# Shaping a minibinder against a halobacterial CBS domain protein

The surface this binder covers, on a CBS domain protein from Halobacteria, consists of an extended loop and the helix beside it. Together they offer exposed backbone, hydrophobic side chains and several acidic residues. The binder is a 65-residue miniprotein that meets them with two helices. All structures and outcomes here are model predictions, and none comes from an experiment.

Target sequence: MSEHATLVEEAMTETLEIIQPEETVSTAATEMRRRGLGALLVTTAPPAIVTKSDILDAAADGRDPTTATVEVVMTQPAEAVPPDCPLNEAAAMMTTFDTDHIPVADDDFLGMVSMADITARES

Starting binder sequence: MSGPARAGFRIIMFNLDRMAKSNGGKLSPSSEAQLRKKLAKIQKKFPDDAAYFRERFEAALKALQ

At the outset, binder helix 1 runs from the target's Glu89, Ala92 and Met93 to its loop, where the binder's Asn15 and Arg18 hydrogen-bond to the backbone of Ala80 and Ala78, respectively. Binder helix 2 lies over the target's Phe97, with Lys38 and Lys41 forming salt bridges to the target's Glu79 and Asp98.

Each variant carries one mutation in the binder and is compared with the template, the best design up to that point.

## The target loop from Thr75 to Pro82

Phenylalanine 14 to tyrosine is flagged as probably neutral for predicted affinity. Either ring, on helix 1, rests against the target's Ala80, Val81 and Pro82. The added hydroxyl hydrogen-bonds to the backbone of the target's Ala105, while the binder's Gln34 loses touch with the target's Thr75. A new hydrogen bond may only repay the cost of taking its partners out of water. The template keeps Phe14.

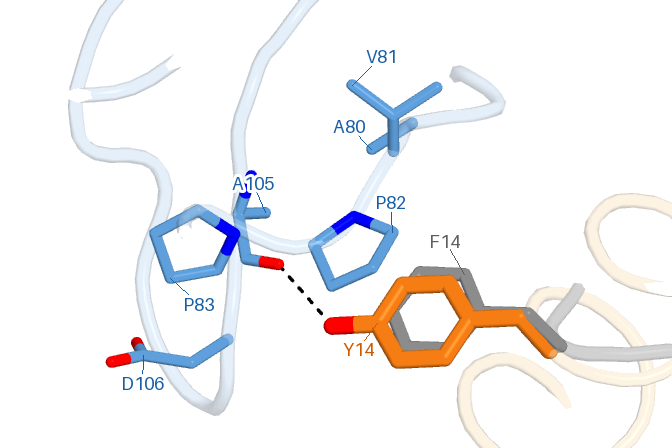
Phenylalanine 14 to tyrosine near the target's Ala80, Val81, Pro82 and Ala105, with the old side chain gray, the new one orange and target residues blue. The close-ups each come from a single predicted structure, whose polar contacts are dashed; the description keeps to bonds found in a majority of the models.

In the model, methionine 19 to tryptophan makes the binder stickier toward the target. Met19, on helix 1, lies against the target's Pro77 and Glu79. Tryptophan keeps those contacts, extends to Ala78 and hydrogen-bonds to its backbone. A broad ring with an NH donor plausibly suits a loop that exposes both a proline and backbone carbonyls.

The binder's neighboring residues also adjust: Ser31 meets the target's Pro77, Gln34 leaves Glu79 and bonds to the backbone of Gln76, and Lys38 stops packing against Glu79. This variant becomes the template.

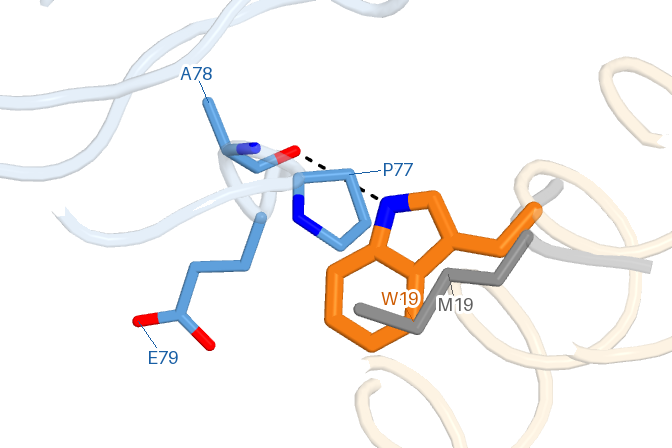
Methionine 19 to tryptophan beside the target's Pro77, Ala78 and Glu79.

Serine 31 to tryptophan, placed in the new template, seems inconsequential for predicted binding. From helix 2, serine already touches the target's Pro77, and the larger ring reaches Pro46 as well. However, the binder's Gln34 loses a hydrogen bond to the Pro77 backbone, which may offset the added surface. Ser31 stays.

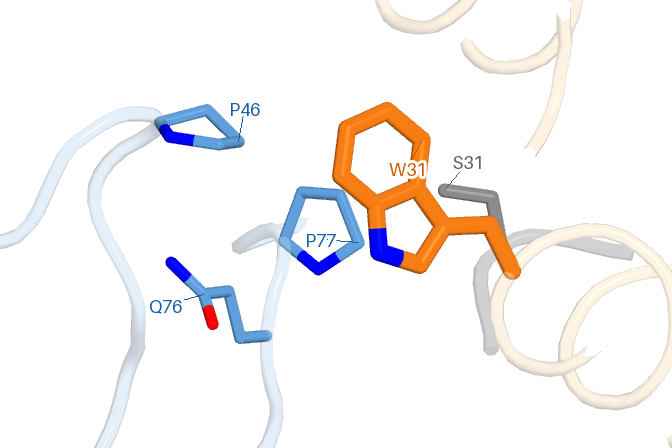
Serine 31 to tryptophan with the target's Pro46, Gln76 and Pro77.

Phenylalanine 14 to tyrosine, now alongside Trp19, again registers as little change in computed affinity. The ring keeps its place on the target's Ala80, Val81 and Pro82, and the hydroxyl again finds the Ala105 backbone. The binder's Lys45 also bonds to the backbone of the target's Thr96, but these additions bring no clear benefit, and Phe14 remains.

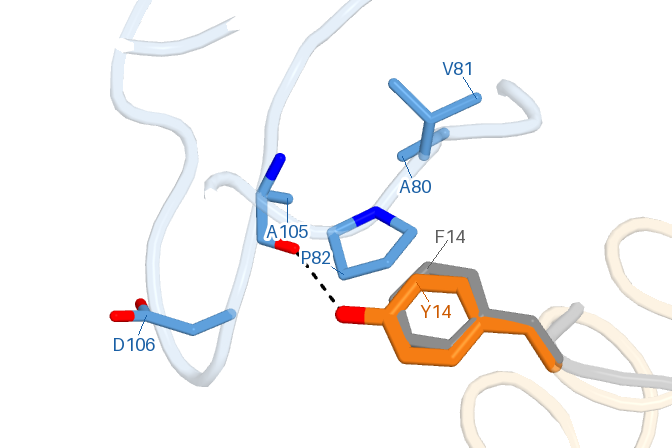
Phenylalanine 14 to tyrosine among the target's Ala80, Val81, Pro82, Ala105 and Asp106.

Glutamine 34 to isoleucine leaves the modelled binder less sticky. In the template, this helix 2 glutamine rests on the target's Thr75 and hydrogen-bonds to the backbone of Gln76 and Pro77. Isoleucine has no polar group to offer and only grazes these residues, which probably explains the loss. The mutation is dropped.

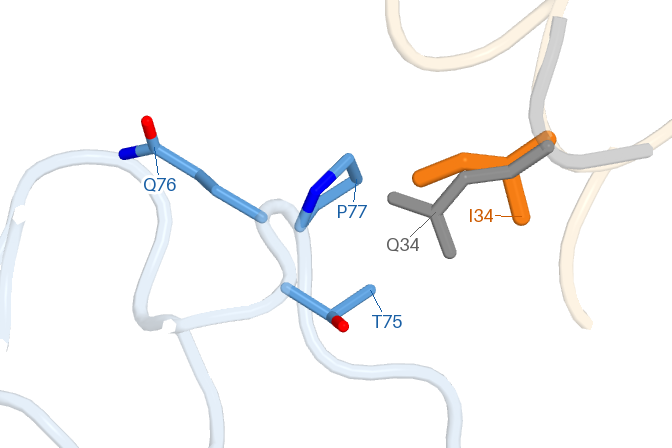
Glutamine 34 to isoleucine facing the target's Thr75, Gln76 and Pro77.

Glutamine 34 to glutamate appears unfavorable to predicted binding as well. Glutamate has nearly the shape of glutamine, yet it makes none of the backbone bonds and hardly reaches the target's Thr75. The binder's Ser31 also slips off the target's Pro77, although Lys45 gains a bond to the Thr95 backbone. Neither isoleucine nor charged glutamate can donate a hydrogen bond to a carbonyl, suggesting that the amide NH₂ is what matters here. Gln34 is retained.

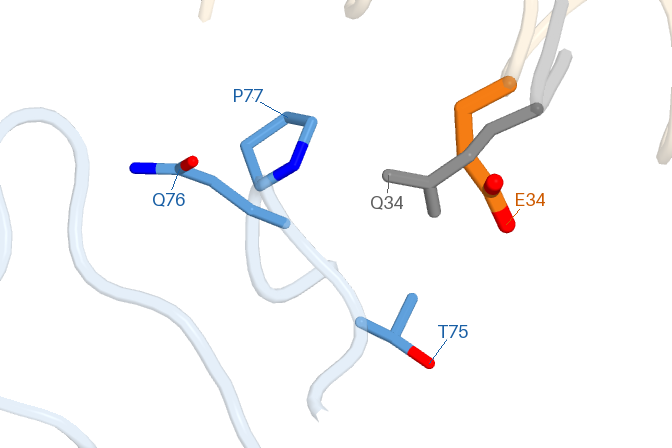
Glutamine 34 to glutamate facing the target's Thr75, Gln76 and Pro77.

## The target helix around Glu89 and Ala92

Alanine 7 to valine is flagged for a large predicted loss of affinity. Both side chains, early in helix 1, sit against the target's Glu89, and the only other difference is that the binder's Gln34 loses its bond to the target's Gln76 backbone. The contacts alone do not explain so large a drop. Branched valine may crowd a close approach between the helices, and it is also a poorer helix former than alanine. Ala7 stays.

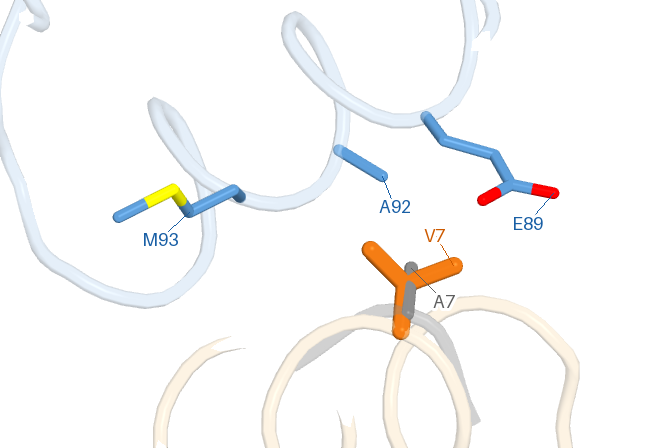
Alanine 7 to valine near the target's Glu89, Ala92 and Met93.

Glycine 3 to methionine renders the binder stickier in the prediction. Glycine, at the start of helix 1, has no lasting contact with the target. Methionine lies across the target's Asn88, Glu89 and Ala92, and the binder's Pro4 settles against Ala92 too. A long, flexible, nonpolar side chain seems able to follow this helical surface and extend the interface. The template now carries Met3 and Trp19.

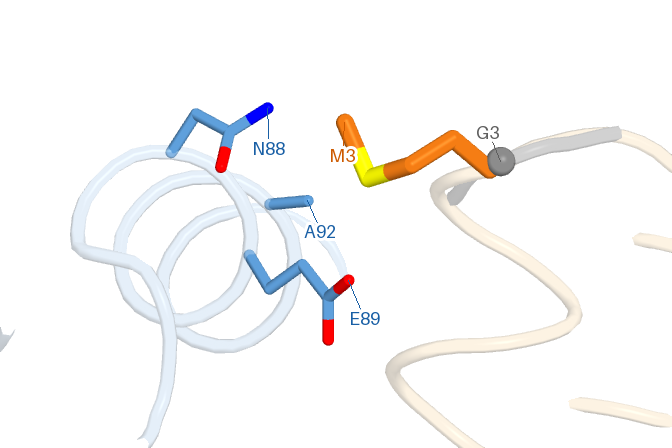
Glycine 3 to methionine beside the target's Asn88, Glu89 and Ala92.

Methionine 3 to asparagine looks unfavorable to computed binding. Asparagine gives up the contacts with the target's Asn88, Glu89 and Ala92, and the binder's Pro4 comes away from Ala92. A distant bond from the binder's Lys45 to the target's Thr95 backbone does not compensate. Since neither glycine nor asparagine engages this patch, reach and nonpolar surface are the likely requirements. Met3 is kept.

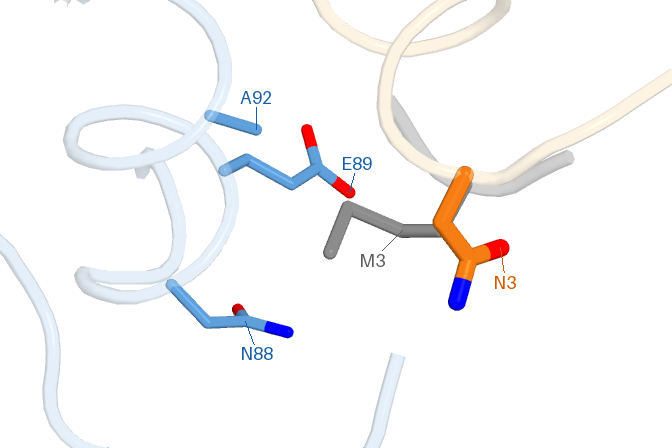
Methionine 3 to asparagine beside the target's Asn88, Glu89 and Ala92.

## The edges of the loop and the patch at Met93

Serine 30 to asparagine comes up as making little difference to predicted affinity. Serine, on helix 2, only brushes the target's Gln76 and Pro77, and asparagine only brushes Gln76. Exchanging small polar residues at the rim probably changes little that is buried. The template is unchanged.

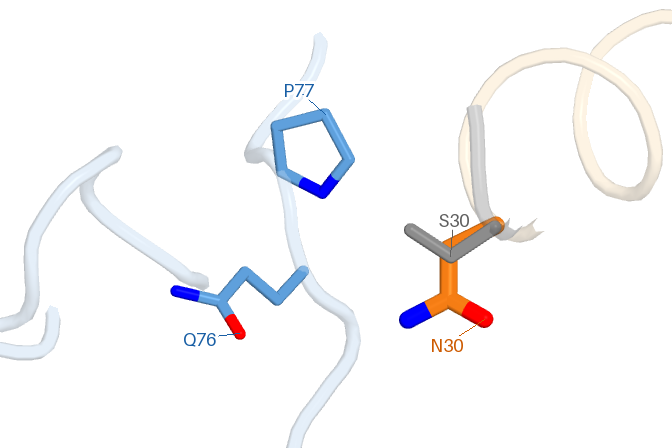
Serine 30 to asparagine near the target's Gln76 and Pro77.

With arginine 18 to phenylalanine, the modelled binder becomes far less sticky. Arginine reaches from helix 1 to hydrogen-bond with the backbone of the target's Ala78. Phenylalanine cannot do this and instead lies against the target's Ala105 and Phe109. Contacts also disappear across the interface, between the binder's Pro4, Gln34 and Lys45 and the target's Ala92, Pro77 and Thr96, respectively. Arg18 may therefore help position the whole binder, and it stays.

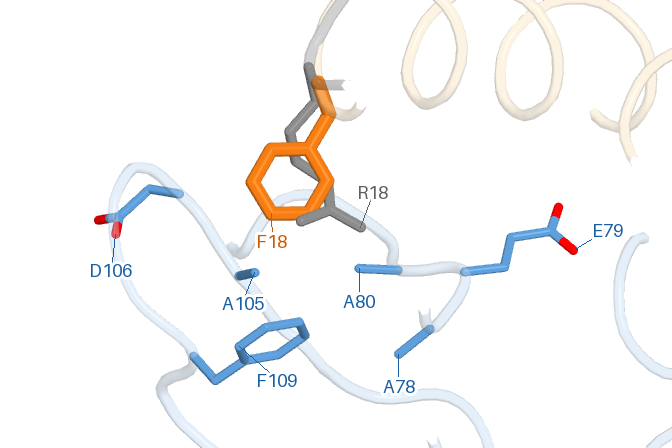
Arginine 18 to phenylalanine with the target's Ala78, Glu79, Ala80, Ala105 and Phe109.

Arginine 10 to tryptophan seems to leave predicted binding about where it is. In this template, the helix 1 arginine makes only glancing contact with the target's Glu89, whereas tryptophan nestles against Pro82 and Met93. The binder's Lys45 gains backbone bonds to the target's Thr95 and Thr96, but Pro4 leaves the target's Ala92 and Lys21 loses a salt bridge to the target's Asp107. Gains and losses may cancel. Arg10 remains.

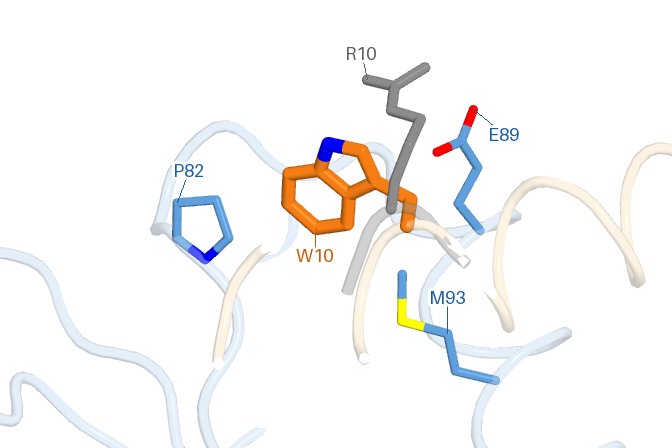
Arginine 10 to tryptophan among the target's Pro82, Glu89 and Met93.

Isoleucine 11 to leucine is flagged for a predicted affinity gain. Isoleucine, in the middle of helix 1, contacts the target's Val81 and Met93, while leucine contacts Met93 and Phe97. The gain comes even though the binder's Lys21 loses its salt bridge to the target's Asp107. These side chains are isomers, so shape is a likelier cause than size: leucine branches farther from the backbone, which may fit this hydrophobic patch better, and it also favors a helix. Leu11 joins Met3 and Trp19 in the template.

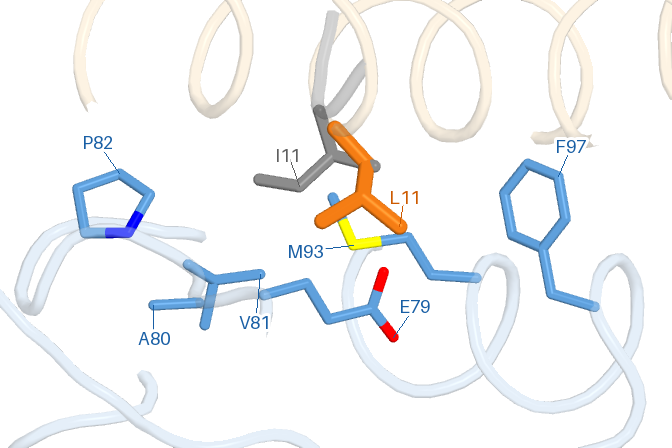
Isoleucine 11 to leucine with the target's Val81, Met93 and Phe97.

## Glu79, Phe97 and the neighboring loop

Lysine 38 to tyrosine makes the binder much less sticky in the model. Lysine, on helix 2, does double duty: its hydrocarbon stem lies on the target's Phe97 and its charged tip pairs with Glu79. Tyrosine touches both residues but cannot form the salt bridge. The binder's Gln34 also loses its bonds to the backbone of the target's Gln76 and Pro77, so the disturbance appears to spread along the helix. Lys38 is kept.

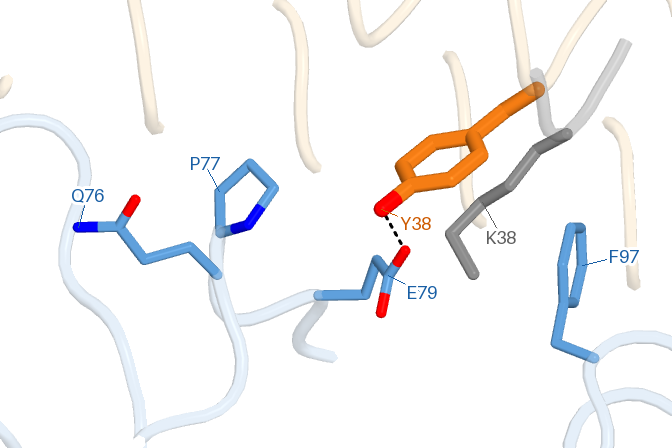
Lysine 38 to tyrosine near the target's Gln76, Pro77, Glu79 and Phe97.

Phenylalanine 14 to tyrosine, placed in the current template, again appears immaterial to computed binding. It preserves the packing against the target's Ala80, Val81 and Pro82 and adds the Ala105 backbone bond, while the binder's Lys21 regains the target's Asp107. The same outcome on different templates suggests that the ring does the useful work. Phe14 stays.

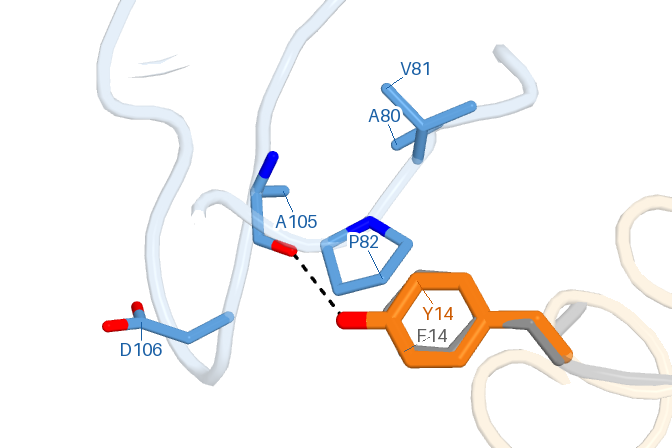
Phenylalanine 14 to tyrosine with the target's Ala80, Val81, Pro82 and Ala105.

Lysine 41 to arginine is marked as roughly neutral for predicted affinity. Both residues reach from helix 2 to form a salt bridge with the target's Asp98. Arginine additionally lies against Phe97 and bonds to the Thr96 backbone, without an evident return. The shared positive charge may be all this position needs, and the template keeps Lys41.

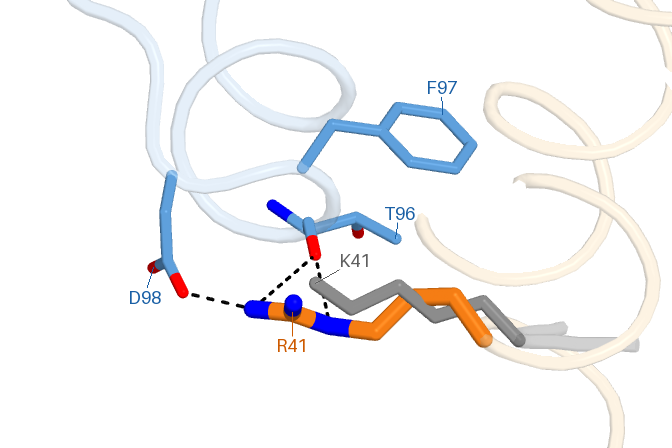
Lysine 41 to arginine beside the target's Thr96, Phe97 and Asp98.

Lysine 38 to isoleucine yields a binder predicted to be less sticky. Isoleucine contacts the target's Glu79 and Phe97, but the salt bridge is gone. The binder's Trp19 and Gln34 lose their bonds to the target's loop backbone. Gln34 instead leans on the target's Pro77 and bonds to Glu79, and the binder's Lys21 pairs with the target's Asp107. Tyrosine and isoleucine both supply packing without charge, so the pairing with Glu79 probably helps hold the surrounding hydrogen bonds in place. Lys38 remains.

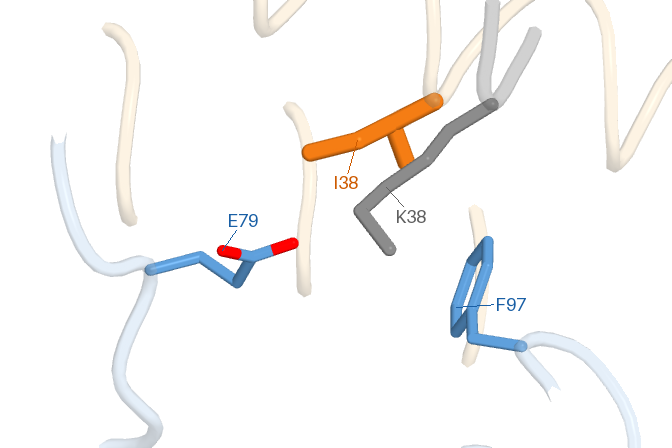
Lysine 38 to isoleucine with the target's Glu79 and Phe97.

## What the target surface asks of a binder

The best design combines methionine 19 to tryptophan, glycine 3 to methionine and isoleucine 11 to leucine. It is predicted to bind far better than the starting design, and its interface is modelled with confidence.

Final binder sequence: MSMPARAGFRLIMFNLDRWAKSNGGKLSPSSEAQLRKKLAKIQKKFPDDAAYFRERFEAALKALQ

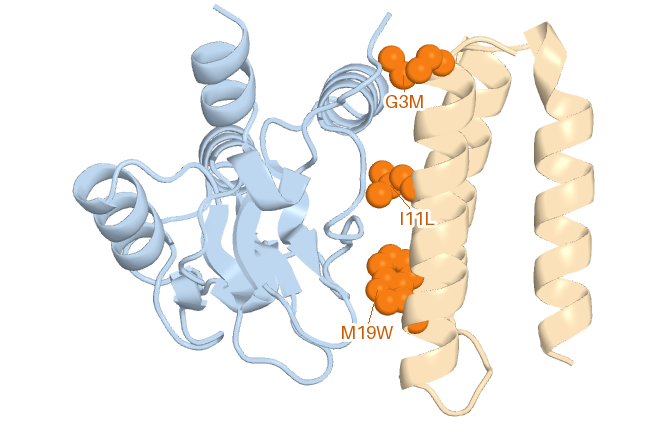
The whole final complex, with the target pale blue, the binder pale orange and the side chains that differ from the start shown as orange spheres.

Along the target's helix, the predictions favor well-fitted nonpolar side chains: a long one at binder position 3 over Asn88, Glu89 and Ala92, a small alanine at position 7, and leucine at position 11 against Met93 and Phe97. The binder's Ile42 also covers Phe97, though it is never varied.

Along the target's loop, they favor aromatic packing together with hydrogen-bond donors for the exposed backbone. The binder's Phe14 covers Ala80 to Pro82, Trp19 lies on Pro77 to Glu79, Arg18 and Trp19 bond to Ala78, and Gln34 bonds to Gln76 and Pro77. The binder's Asn15, also untested, bonds to Ala80.

Among the charge pairs, the predictions favor keeping the binder's Lys38 opposite the target's Glu79. Position 41 accepts lysine or arginine opposite Asp98. The binder's Arg10 pairs with Glu89 in the final model but appears replaceable.

The predictions argue against valine at position 7, a short polar residue at position 3, removing the donor at position 18 or 34, and trading the charge at position 38 for packing. Extra contacts from positions 10, 14, 31 and 41 bring no clear computed gain, so a new contact is best judged alongside what happens to the rest of the interface.